# A minibinder against a Cyclobacteriaceae TonB family protein

The starting design was a largely helical minibinder of 84 residues, lying across helices and strands of a TonB family protein from Cyclobacteriaceae.

Target sequence, possibly one domain of the protein: MKKTLSIFAFTFLIILTVAAQETRLIANNSNNEKKEVLLREMELPEFIGGQEAMATFIQQQIIYPDLAFRQGVEGVVLVNFRISEKGEILKPYIAQSVHPDLDNEALRLIKEMPKWSPALQNGVPKEVAYQLPIRFELNN

Starting binder sequence: QIFGKIGMPTAAEMRQFLIDALSQLLQKVKDGEFDKQLGENKELVIEYAEDAIKFLKTQEPTDEQLMATFEIFNKLAILTDPNQ

The two are predicted to dock like this:
């Protein structure tokens, strides 16, 4: 609860800072209004339960591939995918590779995720691209 | 707190990822790659990306600030999605 409130408060602060900067620039009122509407009315897709639920899912489901483990390979794999209007994960692919086995595990994790809440643009569901980093570390 | 959990990047890794991702997006926008998609929003996207990069480079962001910046990046990426 307290952390969730802080995230919303910080998001508000960023929006307020942008608005204050627009006022200082004495910018075209049309551009300022479009800037505020452009991002304010956009809702990102979300793993059901939010970022903490997604982190828990990854933590519980991630498997360190045996070869990569034995070779001591670590890193952050970057996976790109799309979230459909119905929240389905589509077309996952590796945007930044570390090792073939880690890449394959990252893809497996994304493909195993439940449906997400879709992105909304002005309240209307919209298919969008999304990028998610997955970390593989050998500690302890 | 989600950064540093098993499978999740650390705060430092996320900060660097966002700097790199926003910088690449910014360069492509400046090069005109998305002029038709962005139209009159081009300068707004440039301003958001530049402000976010400056923030990340000059401040020690909290986890909440990193997550908010990640959300901003994903919103800017949607505006430059070729399927728009």

Both the structures and the effects of substitutions were inferred from computational prediction, not measured.

The binder's N-terminal loop ran along the target helix bearing Q51, A55 and Q59, and made a backbone hydrogen bond with target R135. Binder helix 1 met the target's strands at L78, Q131 and R135, while helix 3 faced target K34, K35, L38 and L39. Helix 4 spanned these surfaces, touching target L39, M42, L44 and Y130. Each mutant was built on the best design so far and compared with it.

## Helices 3 and 4 around target L39

The first mutant combined I to K at position 6 with Y to I at position 48. It came out ahead in the prediction, and both substitutions were carried forward. Binder K6 kept the contact with target Q59 and also reached I62. In helix 3, I48 lay against target K35 and L39, as the tyrosine had, and binder M14 picked up target P133. A compact aliphatic side chain may fit beside L39 better than a ring, though this pair alone could not show which substitution mattered.

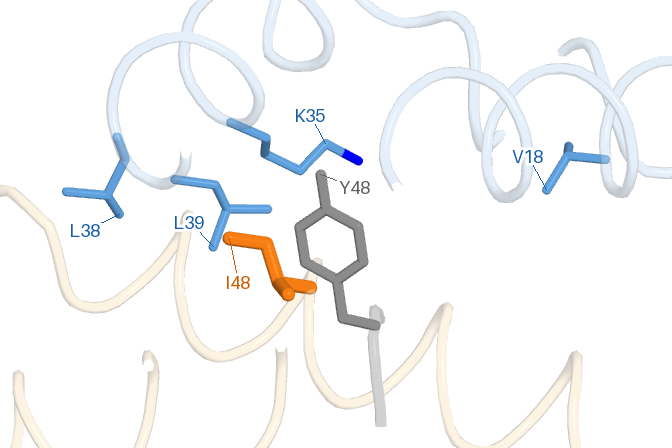
Y to I at position 48, with the old side chain gray, the new one orange and target V18, K35, L38 and L39 blue. These views use one predicted model apiece and draw its polar contacts as dashes; only those that persist from model to model count as bonds in the text.

Pairing I to V at position 48 with F to H at position 70 gave a predicted loss, so neither was kept. The shorter valine still touched target K35 but no longer L39. In helix 4, binder F70 had rested on target P133, whereas the more polar histidine met Y130 instead. Losing either hydrophobic contact could account for the result.

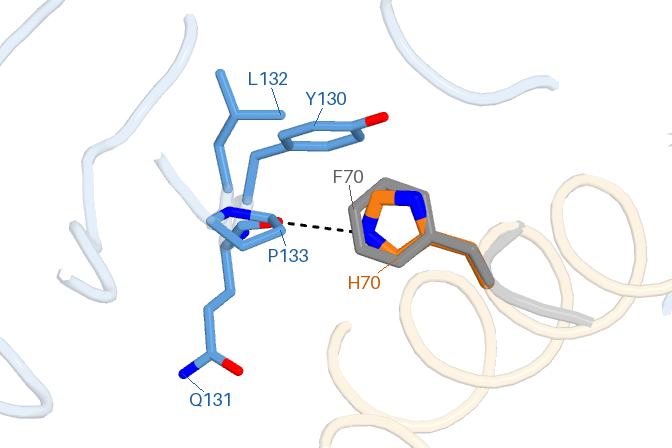
F to H at position 70, beside target Y130, Q131, L132 and P133.

E to W at position 64, together with K to I at position 75, was predicted to be tolerated but was not adopted. Binder E64 had no stable partner, while the tryptophan reached target F8, T11 and I15. Binder I75 stayed against target L39 and L44 but gave up the lysine's contact with M42 and its hydrogen bonds to the target backbone. Gains and losses may have cancelled, or neither may have counted for much.

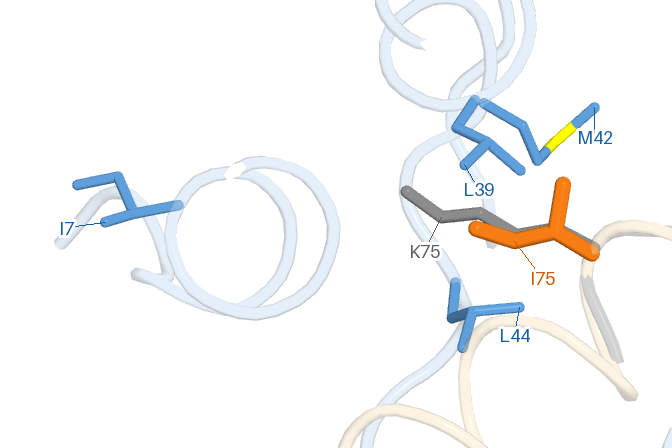
K to I at position 75, with target I7, L39, M42 and L44.

## Helix 1 and its preceding loop at the target strands

A to Q at position 21 brought a predicted gain and joined the best design so far. The alanine had made no consistent contact, whereas the longer glutamine grazed target L78, Q96 and Q131. A flexible amide plausibly suits this partly polar surface, although such light contacts did not fully explain the gain.

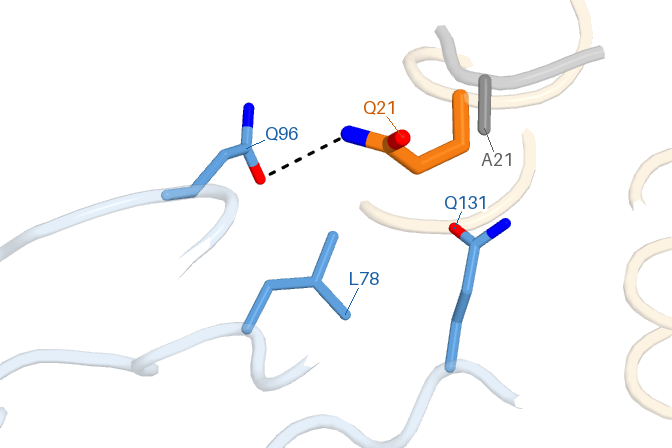
A to Q at position 21, facing target L78, Q96 and Q131.

The mutant with Q to K at position 1 and T to W at position 10 came out far behind in the prediction and was discarded. Binder K1 lost the glutamine's faint contact with target E52. Where T10 had only brushed target R135, the tryptophan pressed against both V76 and R135. The binder shifted as a whole and found contacts elsewhere, but its I2 left target Q51 and E52, and its K6 left Q59. The bulky ring may have displaced the loop, though its effect was not separated from that of K1.

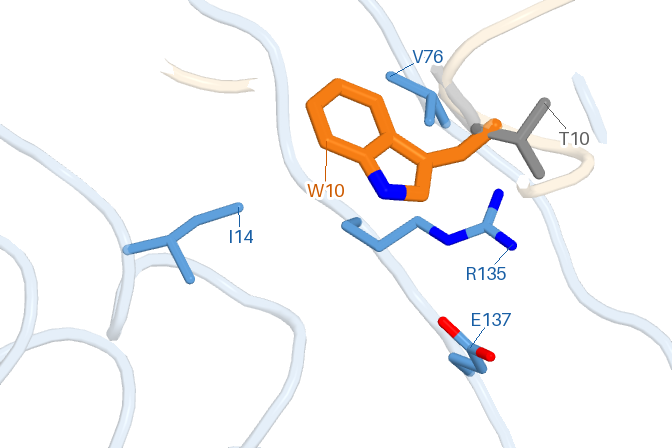
T to W at position 10, with the old binder laid onto the new pose, near target I14, V76, R135 and E137.

## Contacts at target K35, M42 and A55

D to L at position 51 left the prediction about level, and the aspartate stayed. Binder D51 had formed a salt bridge with target K35, and leucine found no lasting contact in its place. That bridge appeared dispensable, perhaps because binder E47 also paired with the same lysine.

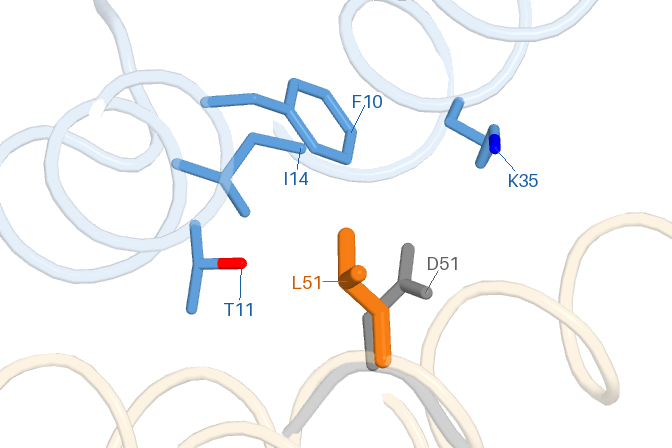
D to L at position 51, with target F10, T11, I14 and K35.

A mutant carrying M to E at position 8 and I to V at position 78 was predicted to be damaging and was set aside. Binder E8 retained the methionine's contact with target A55 and added a hydrogen bond to Q51, but binder I2 lost target Q51 and E52. V78 touched target M42 and V128, just as isoleucine had. The cost could have come from placing a charge in a partly nonpolar site, or from valine filling its space less completely.

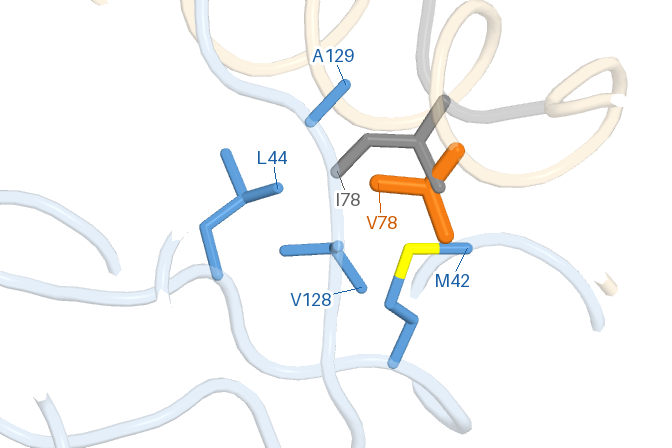
I to V at position 78, among target M42, L44, V128 and A129.

## The strand surface at target L78 and Q131

Q to S at position 1 and F to Y at position 17 were together predicted to be advantageous, and both were retained. Serine, like glutamine, only skimmed target E52. Binder F17 had leaned on target L78, and tyrosine kept that contact, extended to Q131 and P133, and hydrogen bonded to Q131. A ring tipped with a hydroxyl suits a nonpolar patch bordered by an amide, making Y17 the likelier contributor, although it was not tested alone.

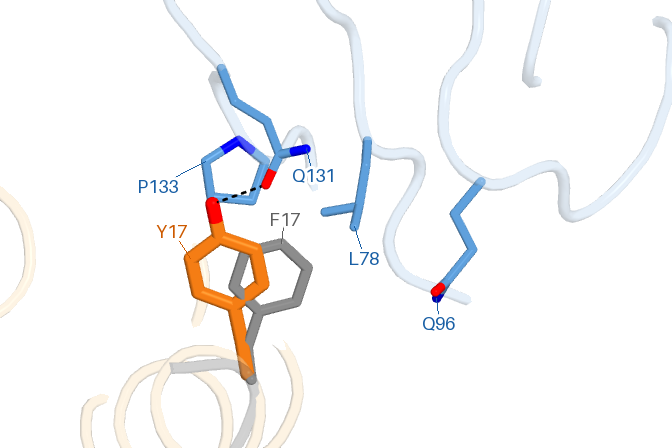
F to Y at position 17, beside target L78, Q96, Q131 and P133.

Combining Q to F at position 21 with E to G at position 47 produced a predicted loss, leaving the best design so far unchanged. The phenylalanine sat more firmly on target L78 than glutamine had, but binder Y17 lost target P133. Glycine removed the salt bridge from binder E47 to target K35 and hardly reached that residue. The missing charge, glycine's low helix propensity or crowding of Y17 could each have contributed.

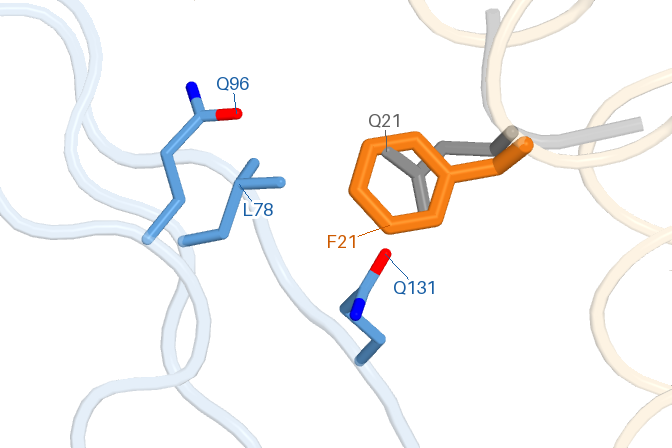
Q to F at position 21, facing target L78, Q96 and Q131.

## From target Y130 to the L38 helix

With N to T at position 74 and I to M at position 78, the design fell behind in the prediction, and the pair was dropped. Binder T74 still met target L44 and Y130 but lacked the asparagine's hydrogen bond to the backbone of target Q131. M78 kept the isoleucine's partners, target M42 and V128. Binder Y17 and F70 also lost target P133, and binder F73 lost Q131. The asparagine may have helped seat helix 4 on the strand, though a poorer fit of methionine was also possible.

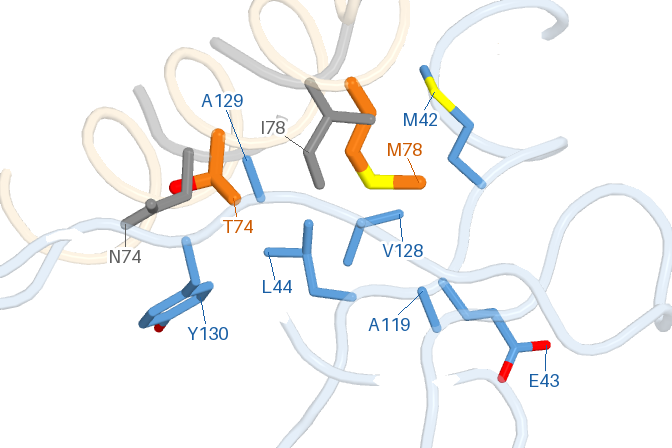
I to M at position 78 and N to T at position 74, with target residues including M42, L44, V128 and Y130.

A to L at position 77, made alongside L to Y at position 79, yielded a predicted gain and became the best design so far. Binder L77 reached target Y130, where alanine had lacked a regular contact. Y79 preserved the old contacts with target L38 and M42 while adding hydrogen bonds to E41 and the L38 backbone. Binder Q21 also settled onto target L78, and binder I72 onto L39. The larger side chains probably filled out the contact face of helix 4, but their separate shares were unknown.

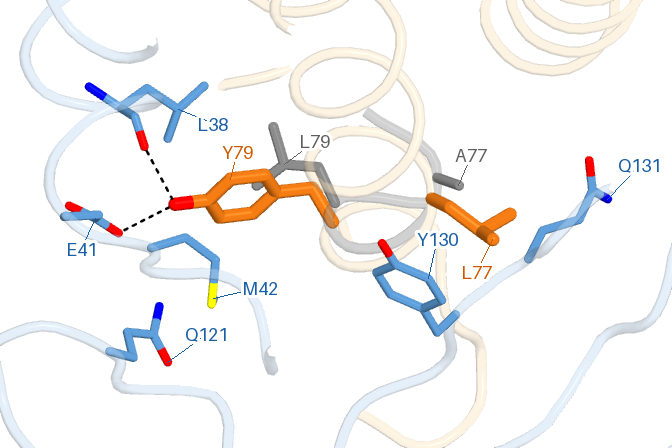
L to Y at position 79 and A to L at position 77, with target residues including L38, E41, M42 and Y130.

I to L at position 48 was neutral in the prediction, so isoleucine remained. Leucine held target K35 and L39 and added I26, while binder N41 lost target L38. Either isomer seemed large enough to reach L39, which valine had not done.

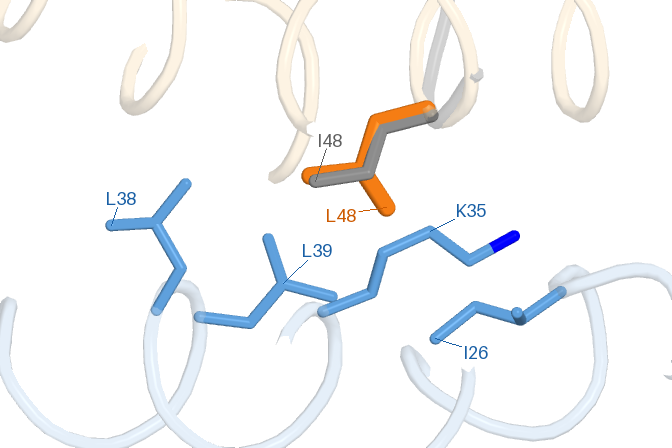
I to L at position 48, beside target I26, K35, L38 and L39.

## The N-terminal loop and the flanks of helix 4

M to W at position 8 was predicted to be tolerated, without being taken forward. Methionine had touched target A55, whereas tryptophan lay among M54, I58, L132 and P133, and binder F70 gained target L132. The site seemed to have room for a large hydrophobic group, and the contacts did not explain why filling it brought no advantage.

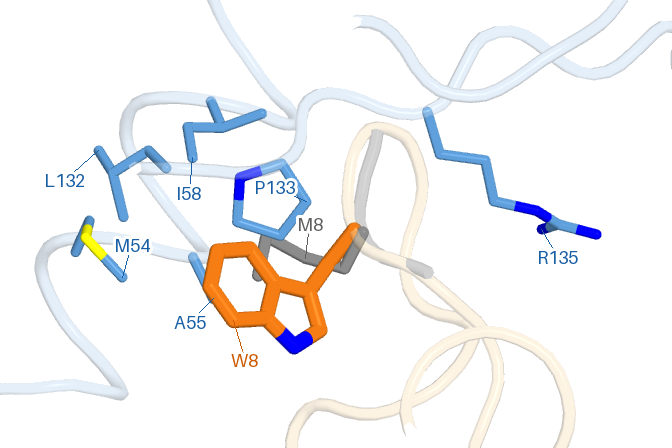
M to W at position 8, among target M54, A55, I58, L132, P133 and R135.

K to I at position 6, a return to the starting residue, came out about even in the prediction, and lysine was kept. Isoleucine maintained the contact with target Q59 and lost I62. That indifference suggested that the first mutant owed its gain mainly to position 48, although the surrounding design had since changed.

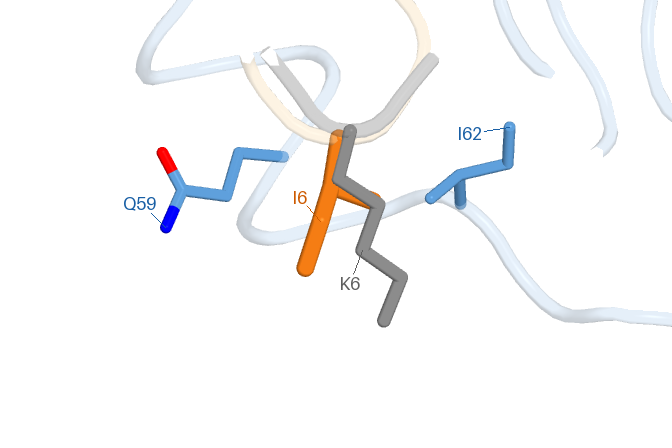
K to I at position 6, next to target Q59 and I62.

E to D at position 43 plus F to Y at position 70 gave neither a predicted gain nor a loss, and was not retained. The shorter aspartate lost a marginal contact with target N31. Binder Y70 covered target Y130 and P133 as phenylalanine had, and added a hydrogen bond to the Q131 backbone. Keeping the ring against these residues seemed to matter more than the extra bond.

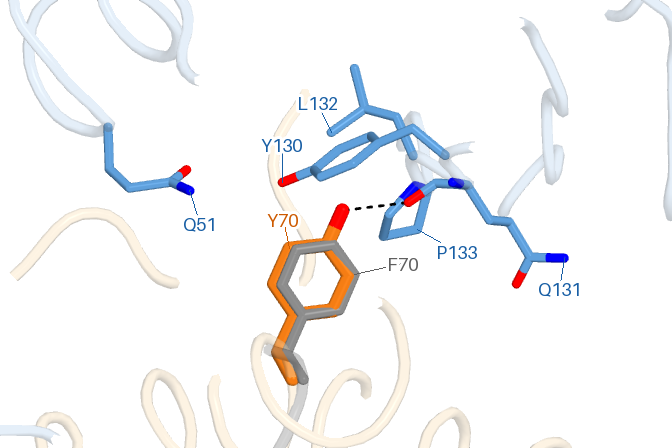
F to Y at position 70, with target Q51, Y130, Q131, L132 and P133.

After Q to R at position 65 and Y to W at position 79, the prediction scarcely moved, and both were left out. Neither residue at binder position 65 engaged the target consistently. W79 lay on target L38 and L39, giving up the tyrosine's contact with M42 and its hydrogen bonds. Those bonds therefore appeared unnecessary when another large aromatic occupied the site.

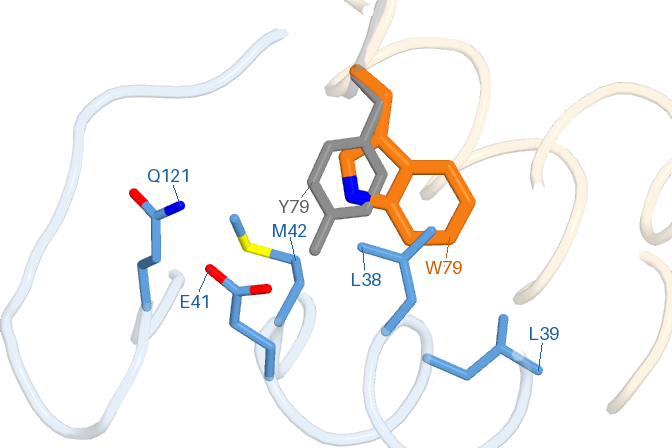
Y to W at position 79, near target L38, L39, E41, M42 and Q121.

The mutant with K to Y at position 5 and A to Y at position 68 drew level in the prediction and was not adopted. Binder Y5 exchanged the lysine's salt bridge to target E52 for a hydrogen bond and spread over A55, T56 and Q59. Y68 just reached target L39, where alanine had no steady partner. The added surface may merely have offset the lost charge pair.

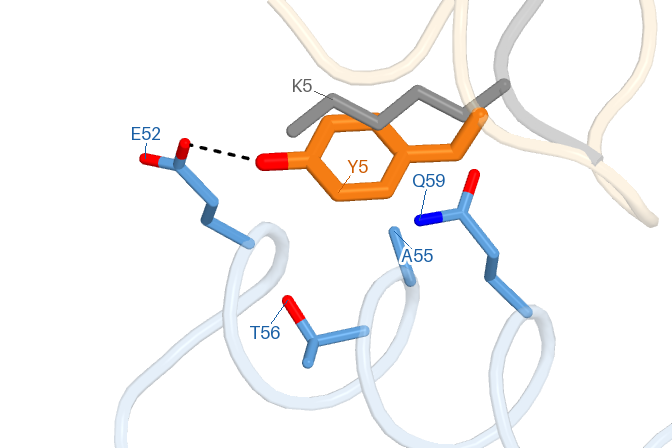
K to Y at position 5, alongside target E52, A55, T56 and Q59.

## The whole interface

The best design overall was the mutant that introduced L77 and Y79, which also carried S1, K6, Y17, Q21 and I48. It came out far ahead of the starting design in the prediction, and its interface was modelled with confidence.

Final binder sequence: SIFGKKGMPTAAEMRQYLIDQLSQLLQKVKDGEFDKQLGENKELVIEIAEDAIKFLKTQEPTDEQLMATFEIFNKLLIYTDPNQ

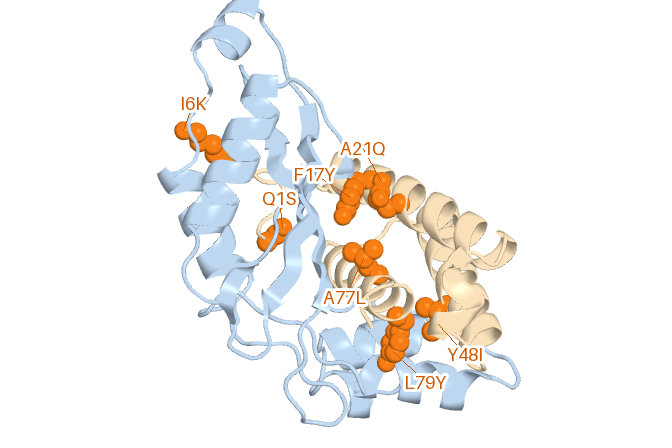
The final complex, with the target pale blue, the binder pale orange and the side chains that differ from the start as orange spheres.

The predictions favored a binder that covered both the target's strand surface at L78, Y130, Q131 and P133 and its hydrophobic stretch at L38, L39, M42 and L44. Toward the strands, the preferred binder residues were tyrosine at 17, glutamine at 21, phenylalanine or tyrosine at 70, asparagine at 74 and leucine at 77. Toward the hydrophobic stretch, they were isoleucine or leucine at 48, isoleucine at 78 and a large aromatic at 79, with glutamate at 47 pairing with nearby target K35. Many of these preferences rested on paired substitutions.

With the same caution, the predictions argued against a bulky ring at binder position 10, an acidic residue at 8, glycine at 47, and side chains at 48, 70 or 74 that gave up target L39, P133 or the Q131 backbone, respectively. They favored keeping binder I2 seated against target Q51 and E52, while extra aromatic surface at binder positions 5, 8 and 64 offered no clear predicted advantage.